Target, a DUF2188 domain-containing protein from Pseudomonas: MPHFRVHYRKDGEPRQLDLGHPQATLAPHEAALAVLEHLRADAENSLALPPADAPAEAILRQAEVHGLTDIRVEELAS

Starting antibody Fv, numbered sequentially along each chain: VH: QVQLVQSGAEVKKPGSSVKVSCKASGYTFSDYAMHWVRQAPGQGLEWMGIILLKKDFKYYNQRFKGRVTITADESTSTAYMELSSLRSEDTAVYYCARDDKKYGALLYWGQGTLVTVSS VL: DIVMTQTPLSLSVTPGQPASISCRSSQSVLLVKGINLLHWYLQKPGQSPQLLIYKASNRASGVPDRFSGSGSGTDFTLKISRVEAEDVGVYYCMQNKRYPFTFGQGTKLEIK

The two are predicted to dock like this:
């Protein structure tokens, strides 16, 4: 299974998240959803995930509302 | 000591709007999200939307097709839910509910406001 | 939308006997790190809903220990070890993993 490193900022602070993803690429909105899911587990419980089938732009705008910026995806070597 | 006190029952005609208030006390109002949930007579619970004051964030259940508006007034610690273009199917008890950071669930509920839509 | 399906929709129980209510979700409500965003509420006659179980298995403050929750992912159960008269009402499961938040249809519990 391909692995990726998602680089992002949370309220301006640099962070990263490593994850496996079954597809050969991880789109920016898919990366944003993975980060939101991670933060939901550790953060305020009012921060729910957008619907899985929401448009990519809507997902990214919602991520920005929750403090996520500068999302970049790096494919990791196996 | 957390209390959510809602405005009184309303009778409305189809096509009009209703605005239900929810006055909060016993906590720092801006620190928690406020939700609205409704229940038609003899029916189950239906989530309508959320306002999250610190993030200036709102999300509405698309089932209402843009008819719902949720607002808040921090100076009075009061949340509002407005439902427009009322139909008879909107007859329900409307609840405000505050989530809880520890429980991650809707913990505190208002007493409910009956809105009756009839011609 | 995540659809929450409860079974049974109605339950009639002799006092002192156990009761069990199932809730199934159309999508997993499990987060990373093993957290299930599935909650149970009781609405007693004429009252607002009250939280019973949060995050699948944790009792809210003041909830008697005869109530327990279990399950993970898409399949959850609320159990009452010995039903009492005060347990009458409608039980709802609810997920808040993804917008919109959704409830099960409710299970009406009655004493026979």
């Amino acid at each position: 299974m391909p692995h990726f490193r998602v680089h992002y900022r949370k309220d301006g602070e640099p962070r990263q998240l490593d994850l496996g993803h079954p597809q050969a690429t991880l789109a920016p909105h898919e990366a944003a959803l993975a980060v939101l899911e991670h933060l939901r587990a550790d953060a305020e419980n009012s921060l729910a995930l957008p619907p899985a089938d929401a448009p990519a732009e809507a997902i990214l705008r919602q991520a920005e509302v929750h403090g996520l910026t500068d999302i970049r995806v790096e494919e990791l070597a196996s | 000591q957390v209390q959510l006190v809602q405005s009184g029952a309303e009778v409305k005609k189809p096509g009009s709007s209703v605005k239900v208030s929810c006055k909060a006390s016993g906590y720092t109002f801006s620190d928690y999200a406020m939700h609205w949930v409704r229940q038609a007579p003899g029916q189950g619970l239906e989530w309508m939307g959320i306002i999250l004051l610190k993030k200036d964030f709102k999300y509405y259940n698309q089932r209402f097709k843009g008819r719902v508006t949720i607002t808040a007034d921090e100076s009075t610690s009061t949340a509002y839910m407005e439902l427009s273009s009322l139909r008879s199917e909107d007859t329900a008890v409307y609840y405000c509910a505050r989530d809880d950071k520890k429980y991650g669930a809707l913990l505190y509920w208002g007493q409910g406001t009956l809105v009756t839509v009839s011609s | 939308d995540i659809v929450m399906t409860q079974t049974p929709l109605s339950l009639s129980v002799t006092p002192g006997q156990p009761a069990s209510i199932s809730c199934r979700s159309s999508q997993s409500v499990l987060l990373v790190k093993g957290i299930n965003l599935l909650h149970w509420y009781l609405q007693k006659p004429g009252q607002s809903p009250q939280l019973l179980i949060y995050k699948a298995s944790n009792r809210a403050s003041g909830v008697p220990d005869r109530f327990s929750g279990s399950g993970s992912g898409t399949d959850f159960t609320l159990k009452i070890s010995r039903v009492e008269a005060e347990d009458v009402g409608v039980y709802y499961c609810m997920q808040n993993k993804r917008y919109p938040f959704t409830f099960g249809q409710g299970t009406k519990l009655e004493i026979k």

All structures and binding outcomes here are computed predictions, with no experiment behind them.

## Variant 1

Q: Do heavy-chain L52R and light-chain I35Y make this antibody a better binder?

A: No, it is predicted to be a worse one. In the parent sequence, heavy-chain L52 grazes target S46 and H66, and light-chain I35 rests on target A41. The variant cannot be placed reliably on the target, so neither larger side chain can be singled out.

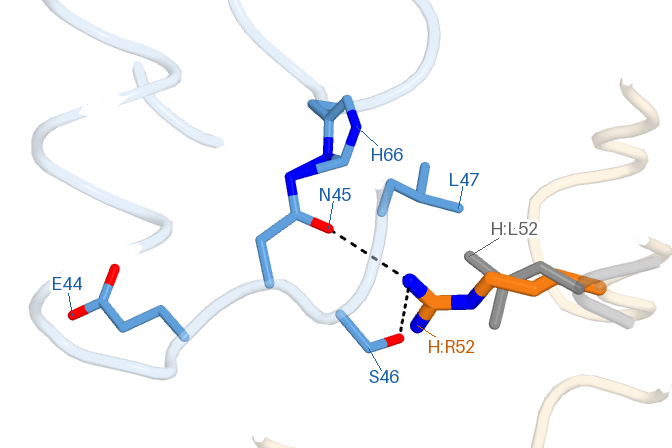
Heavy-chain L52R, with the old side chain gray, the new one orange, and target residues including S46, L47 and H66 blue. Throughout, dashed lines are the polar contacts of just the one model drawn; a bond that most other predictions lack is treated as absent in the text.

## Variant 2

Q: How would binding shift with light-chain K97D?

A: It is predicted to weaken. The lysine forms a salt bridge with target E37 and meets target L49 through packing and a backbone hydrogen bond. Aspartate may repel E37, though no dependable model of the complex emerges to show this.

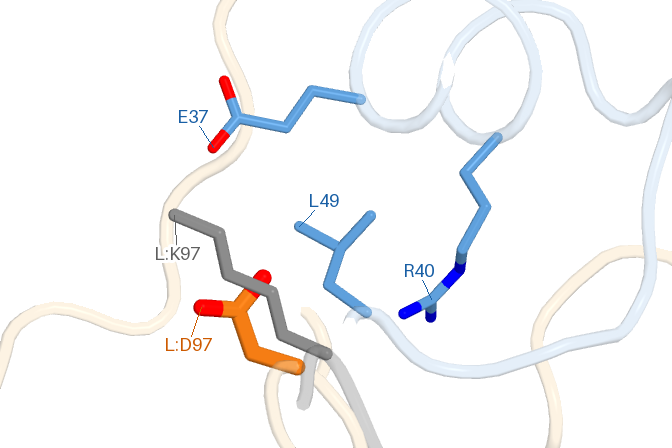
Light-chain K97D with target E37, R40 and L49.

## Variant 3

Q: How does the variant with light-chain K33L and Y99V stack up against the parent sequence?

A: Roughly level in predicted binding, so neither substitution is kept. Light-chain L33 trades the salt bridge with target D42 for packing on target H38 and A41. Light-chain V99 keeps the backbone bond to target L49 but packs on target P50 and P51 instead of A48. Gains and losses may cancel.

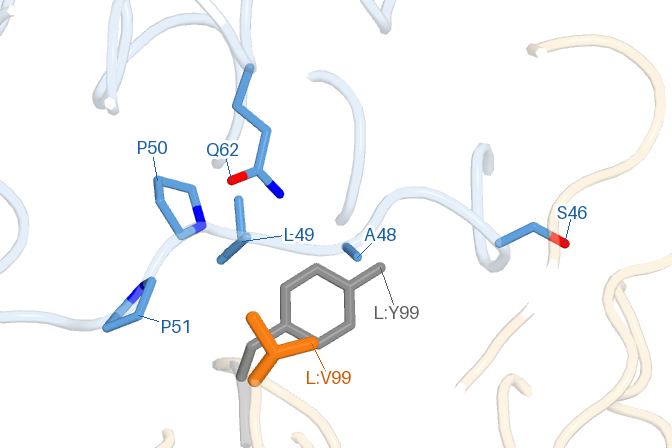
Light-chain Y99V with target A48, L49, P50 and P51.

## Variant 4

Q: Do heavy-chain G104S and light-chain K33S give a better, worse or equivalent binder?

A: Equivalent, as modelled, and the parent sequence stays. Heavy-chain S104 settles against target N45, which glycine only brushed. Light-chain S33 loses the salt bridge to target D42, suggesting that the bridge is either dispensable or offset by the new contacts.

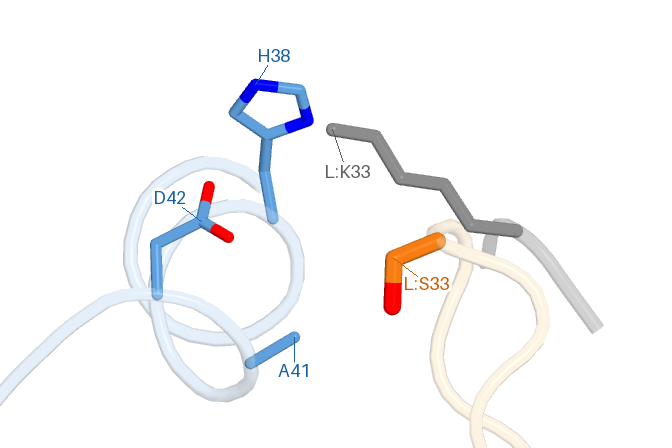
Light-chain K33S with target H38, A41 and D42.

## Variant 5

Q: Is there any binding penalty from heavy-chain F57E with light-chain V32R?

A: Yes, a penalty is predicted. Heavy-chain F57 lies against target Q62 and V65, while light-chain V32 skims target E37, H38 and A41. Both hydrophobic side chains become charged, but with no trustworthy bound structure the cause stays unresolved.

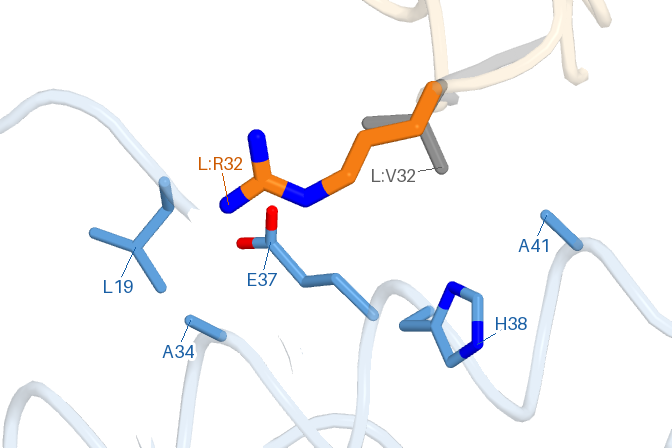
Light-chain V32R with target E37, H38 and A41.

## Variant 6

Q: Does light-chain L37F make a better binder?

A: Yes, a far better one by prediction, and it becomes the parent sequence. Both leucine and phenylalanine pack against target R40, and heavy-chain D99 loses a hydrogen bond to target S46, so the contacts alone do not explain the gain. The aromatic ring may suit arginine better, offering a flat face and cation–π attraction.

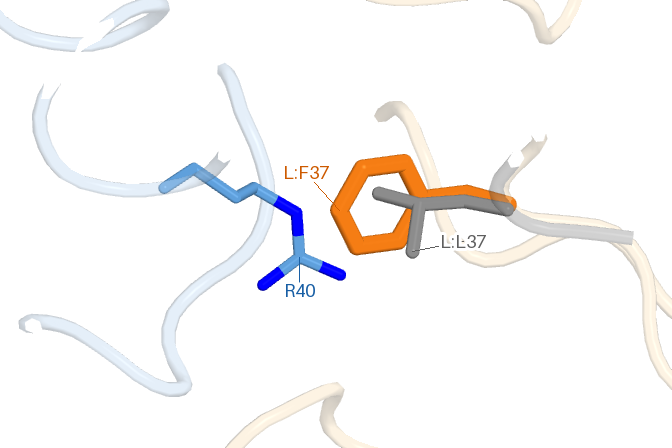
Light-chain L37F with target R40.

## Variant 7

Q: How would binding shift if the antibody took on light-chain N96D?

A: It is expected to weaken. The backbone hydrogen bond to target R40 persists, and aspartate adds a salt bridge to it. However, heavy-chain Y59 leaves target P51, and light-chain Y99 loses its hydrogen bond to the target A48 backbone. Those losses, or the cost of stripping water from a charge, may outweigh the bridge.

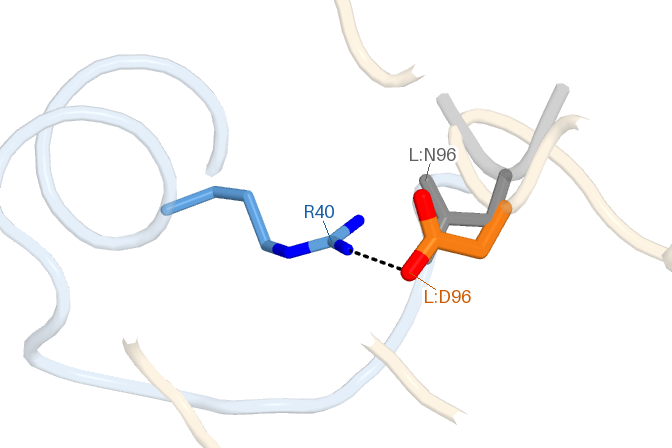
Light-chain N96D with target R40.

## Variant 8

Q: How does light-chain R98Q compare with the parent sequence?

A: It falls behind in predicted binding. Arginine lies along target L49 and A52 and hydrogen-bonds to the backbone of target P50. The shorter glutamine keeps only the L49 contact, and heavy-chain Y59 comes off target P51, suggesting a looser hold on this loop.

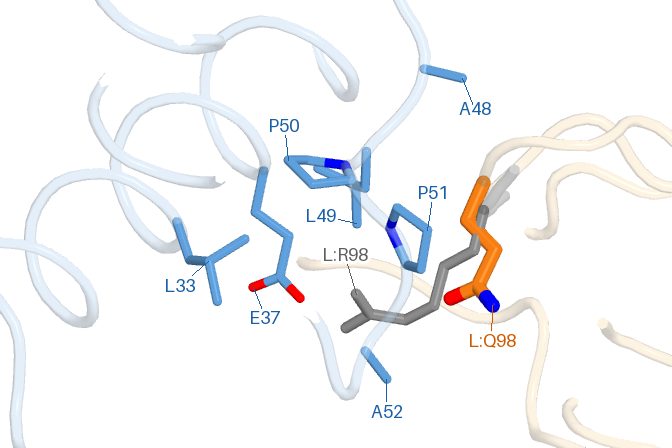
Light-chain R98Q with target L49, P50, P51 and A52.

## Variant 9

Q: Is the light-chain R98E variant a better, worse or equivalent binder?

A: Worse, as computed. Like glutamine, glutamate retains only target L49, and heavy-chain Y59 again loses target P51. Since neutral and acidic replacements both fall short, the likely cause is the loss of arginine's reach and its bond to the target backbone.

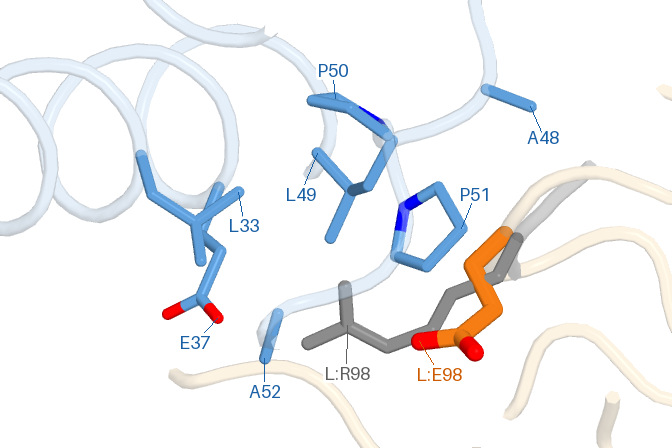
Light-chain R98E with target L49, P50, P51 and A52.

## Variant 10

Q: Does light-chain I35F carry a binding penalty?

A: Yes, in the prediction it does. Either side chain sits against target A41, so the contacts offer no explanation. A rigid ring may fit this spot on the helix less well than compact isoleucine.

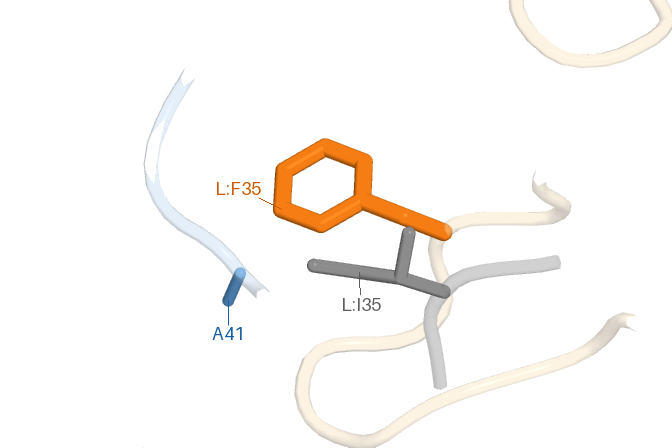
Light-chain I35F with target A41.

## Variant 11

Q: Does light-chain Y99R improve the binder?

A: No, modelled binding is worse. Tyrosine packs on target A48 and hydrogen-bonds to its backbone. Arginine keeps the backbone pairing with target L49 but turns to target L47 and Q62. Its new hydrogen bonds apparently do not replace tyrosine's fit at A48.

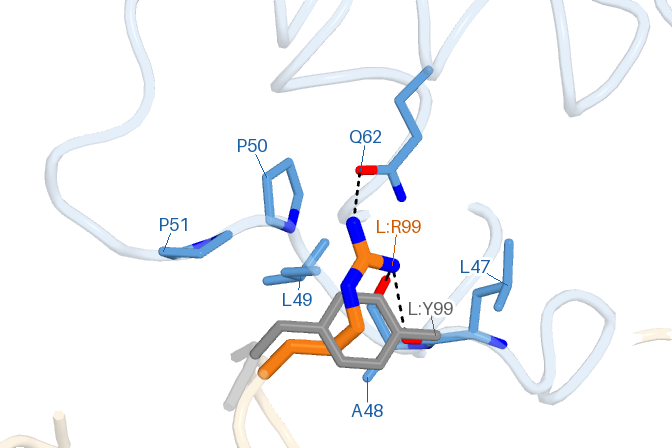
Light-chain Y99R with target L47, A48, L49 and Q62.

## Variant 12

Q: How would binding shift with light-chain Y99V alone?

A: It is predicted to weaken. Valine preserves the backbone bond to target L49 but exchanges both contacts with target A48 for packing on target P50 and P51. Variant 3 came out level with this substitution, but it also had light-chain K33L and lacked light-chain L37F, so context may matter.

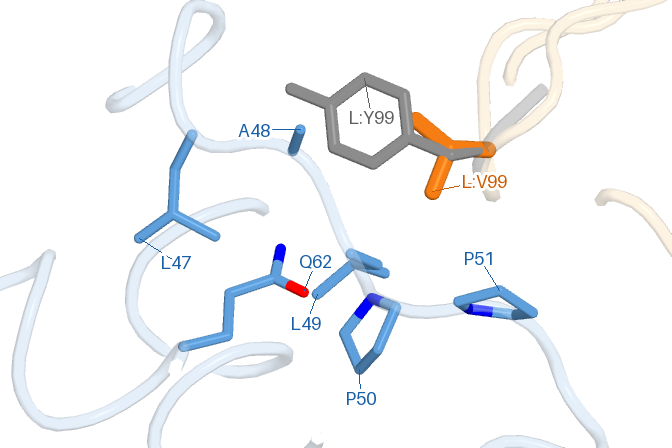
Light-chain Y99V with target A48, L49, P50 and P51.

## Variant 13

Q: How does heavy-chain F57T with light-chain Y99D stack up against the parent sequence?

A: Far behind it in computed binding. Heavy-chain F57 spans target L47, Q62 and V65, whereas threonine reaches only V65. Light-chain D99 touches target P51 but gives up target A48 and the backbone bond to target L49. Either substitution, or both, could drive the drop.

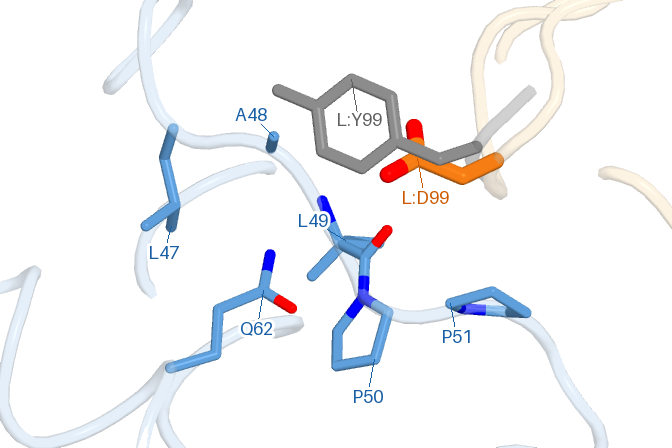
Light-chain Y99D with target A48, L49 and P51.

## Variant 14

Q: Is light-chain I35Y better, worse or equivalent for binding?

A: Worse, by prediction. Tyrosine still rests on target A41, but light-chain L31 loses its own contact with that alanine. Together with the phenylalanine result, this suggests that aromatic bulk fits poorly here.

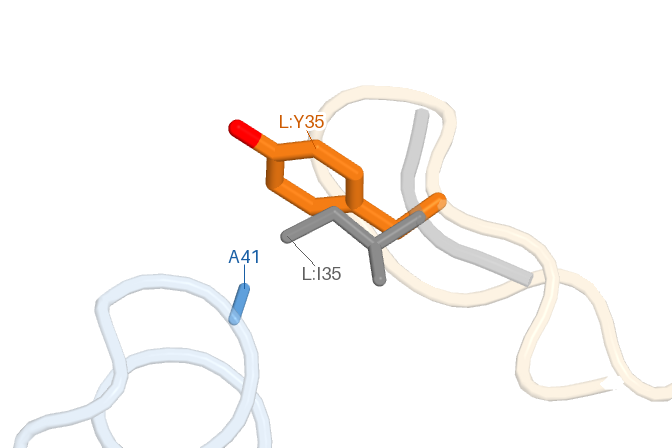
Light-chain I35Y with target A41.

## Variant 15

Q: Any binding penalty from heavy-chain F57V and light-chain K33R?

A: Yes, a large predicted penalty. Heavy-chain V57 holds target V65 but loses target L47 and Q62, and heavy-chain L52 and Y59 lose packing too. Light-chain R33 keeps the salt bridge with target D42 and adds a hydrogen bond to target H38. The missing ring is the likelier cause, though this pair does not isolate it.

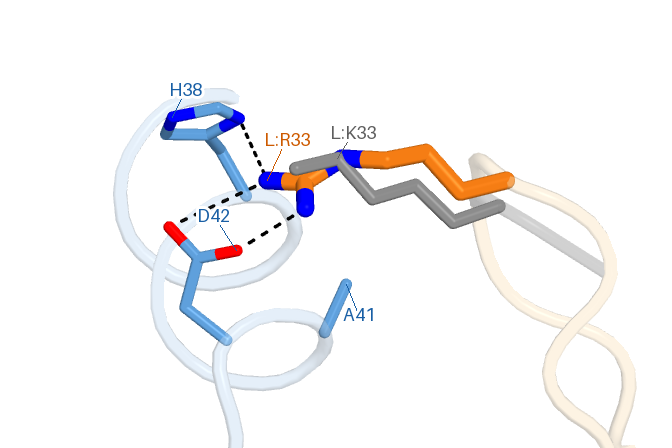
Light-chain K33R with target H38, A41 and D42.

## Variant 16

Q: Do light-chain K97A and Y99T make a better binder?

A: No, a far worse one is predicted. Alanine loses lysine's packing and backbone bond with target L49. Threonine hydrogen-bonds to the L49 backbone but abandons target A48, while heavy-chain L52 and F57 slip off target L47. The hold on the whole loop seems to loosen, and the blame cannot be divided.

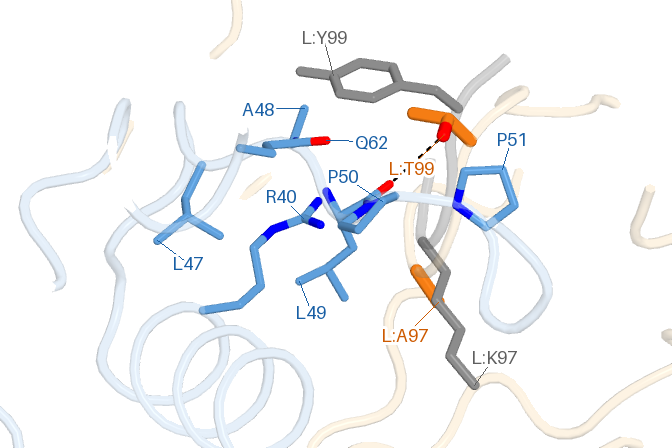
Light-chain K97A and Y99T with target R40, L47, A48 and L49.

## Variant 17

Q: How would binding shift with heavy-chain L52E and G104Q?

A: It is predicted to strengthen, and both substitutions join the parent sequence. Where glycine had no lasting contact, heavy-chain Q104 hydrogen-bonds to the target R40 backbone and packs on target A43. Heavy-chain E52 keeps the contact with target L47. Heavy-chain K55 now meets L47 too and no longer sits near the like-charged target K10. Either substitution could be responsible for the gain.

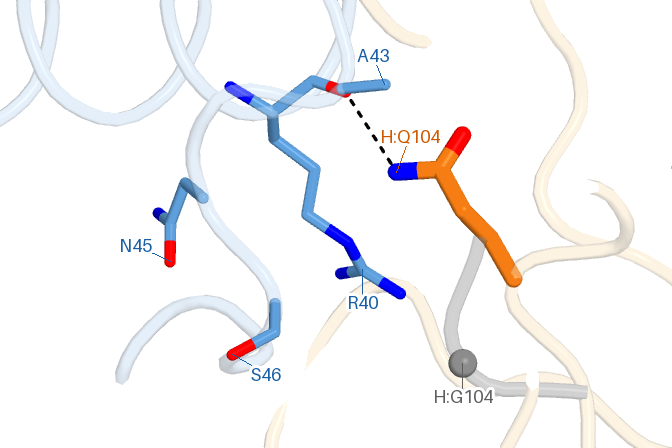
Heavy-chain G104Q with target R40, A43, N45 and S46.

## Variant 18

Q: How does heavy-chain F57L compare with the parent sequence?

A: It is far behind in predicted binding. Leucine keeps target L47 but loses target Q62 and V65, and heavy-chain K55 also parts from target L47. Hydrophobicity alone seems insufficient: bridging the target's loop and helix appears to take the breadth of the phenylalanine ring.

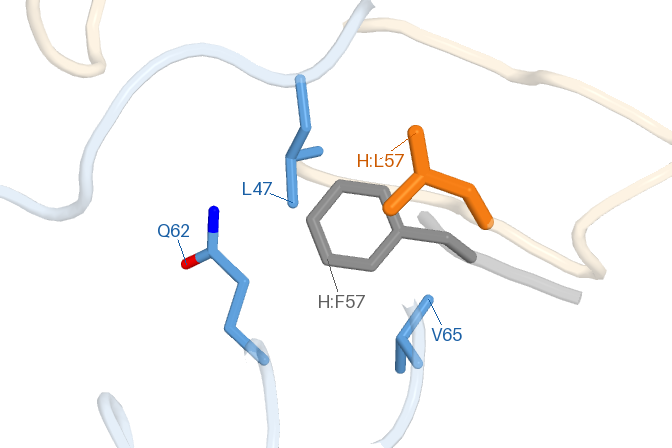
Heavy-chain F57L with target L47, Q62 and V65.

## The overall best design

Variant 17, carrying light-chain L37F and heavy-chain L52E and G104Q, is the best design. Its interface is modelled with confidence, and it is predicted to bind far better than the starting antibody.

Final sequence: VH: QVQLVQSGAEVKKPGSSVKVSCKASGYTFSDYAMHWVRQAPGQGLEWMGIIELKKDFKYYNQRFKGRVTITADESTSTAYMELSSLRSEDTAVYYCARDDKKYQALLYWGQGTLVTVSS VL: DIVMTQTPLSLSVTPGQPASISCRSSQSVLLVKGINFLHWYLQKPGQSPQLLIYKASNRASGVPDRFSGSGSGTDFTLKISRVEAEDVGVYYCMQNKRYPFTFGQGTKLEIK

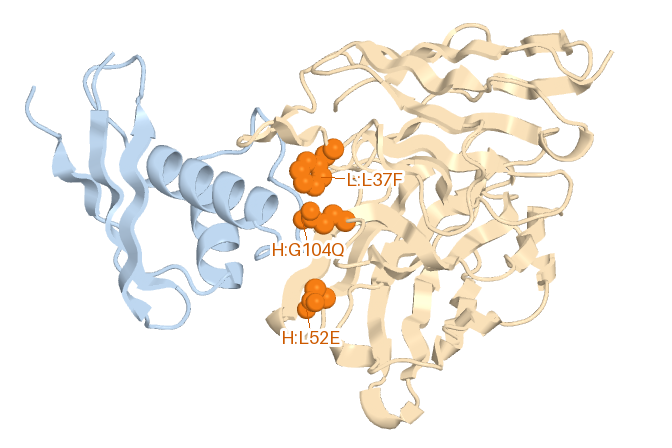
The final complex, with the target pale blue, the antibody pale orange, and side chains that differ from the start as orange spheres.

## What this target wants from a binder

Around target R40 and A41, the predictions favor phenylalanine at light-chain 37, compact isoleucine at light-chain 35 and neutral asparagine at light-chain 96. They also favor heavy-chain Q104, which reaches the target R40 backbone, paired with heavy-chain E52 against target L47. Light-chain 33 appears more tolerant, though it is only ever changed alongside another position.

Along the target loop from L47 to A52, they favor the long, basic light-chain K97 and R98 and the aromatic light-chain Y99, which combine packing with hydrogen bonds to the target backbone. Heavy-chain 57 does best as phenylalanine, linking that loop to target Q62 and V65.

The predictions argue against shrinking heavy-chain F57, replacing light-chain Y99, shortening light-chain R98, putting acids at light-chain 96 to 98, or placing a ring at light-chain 35. An added salt bridge or hydrogen bond tends not to pay when existing packing is lost with it.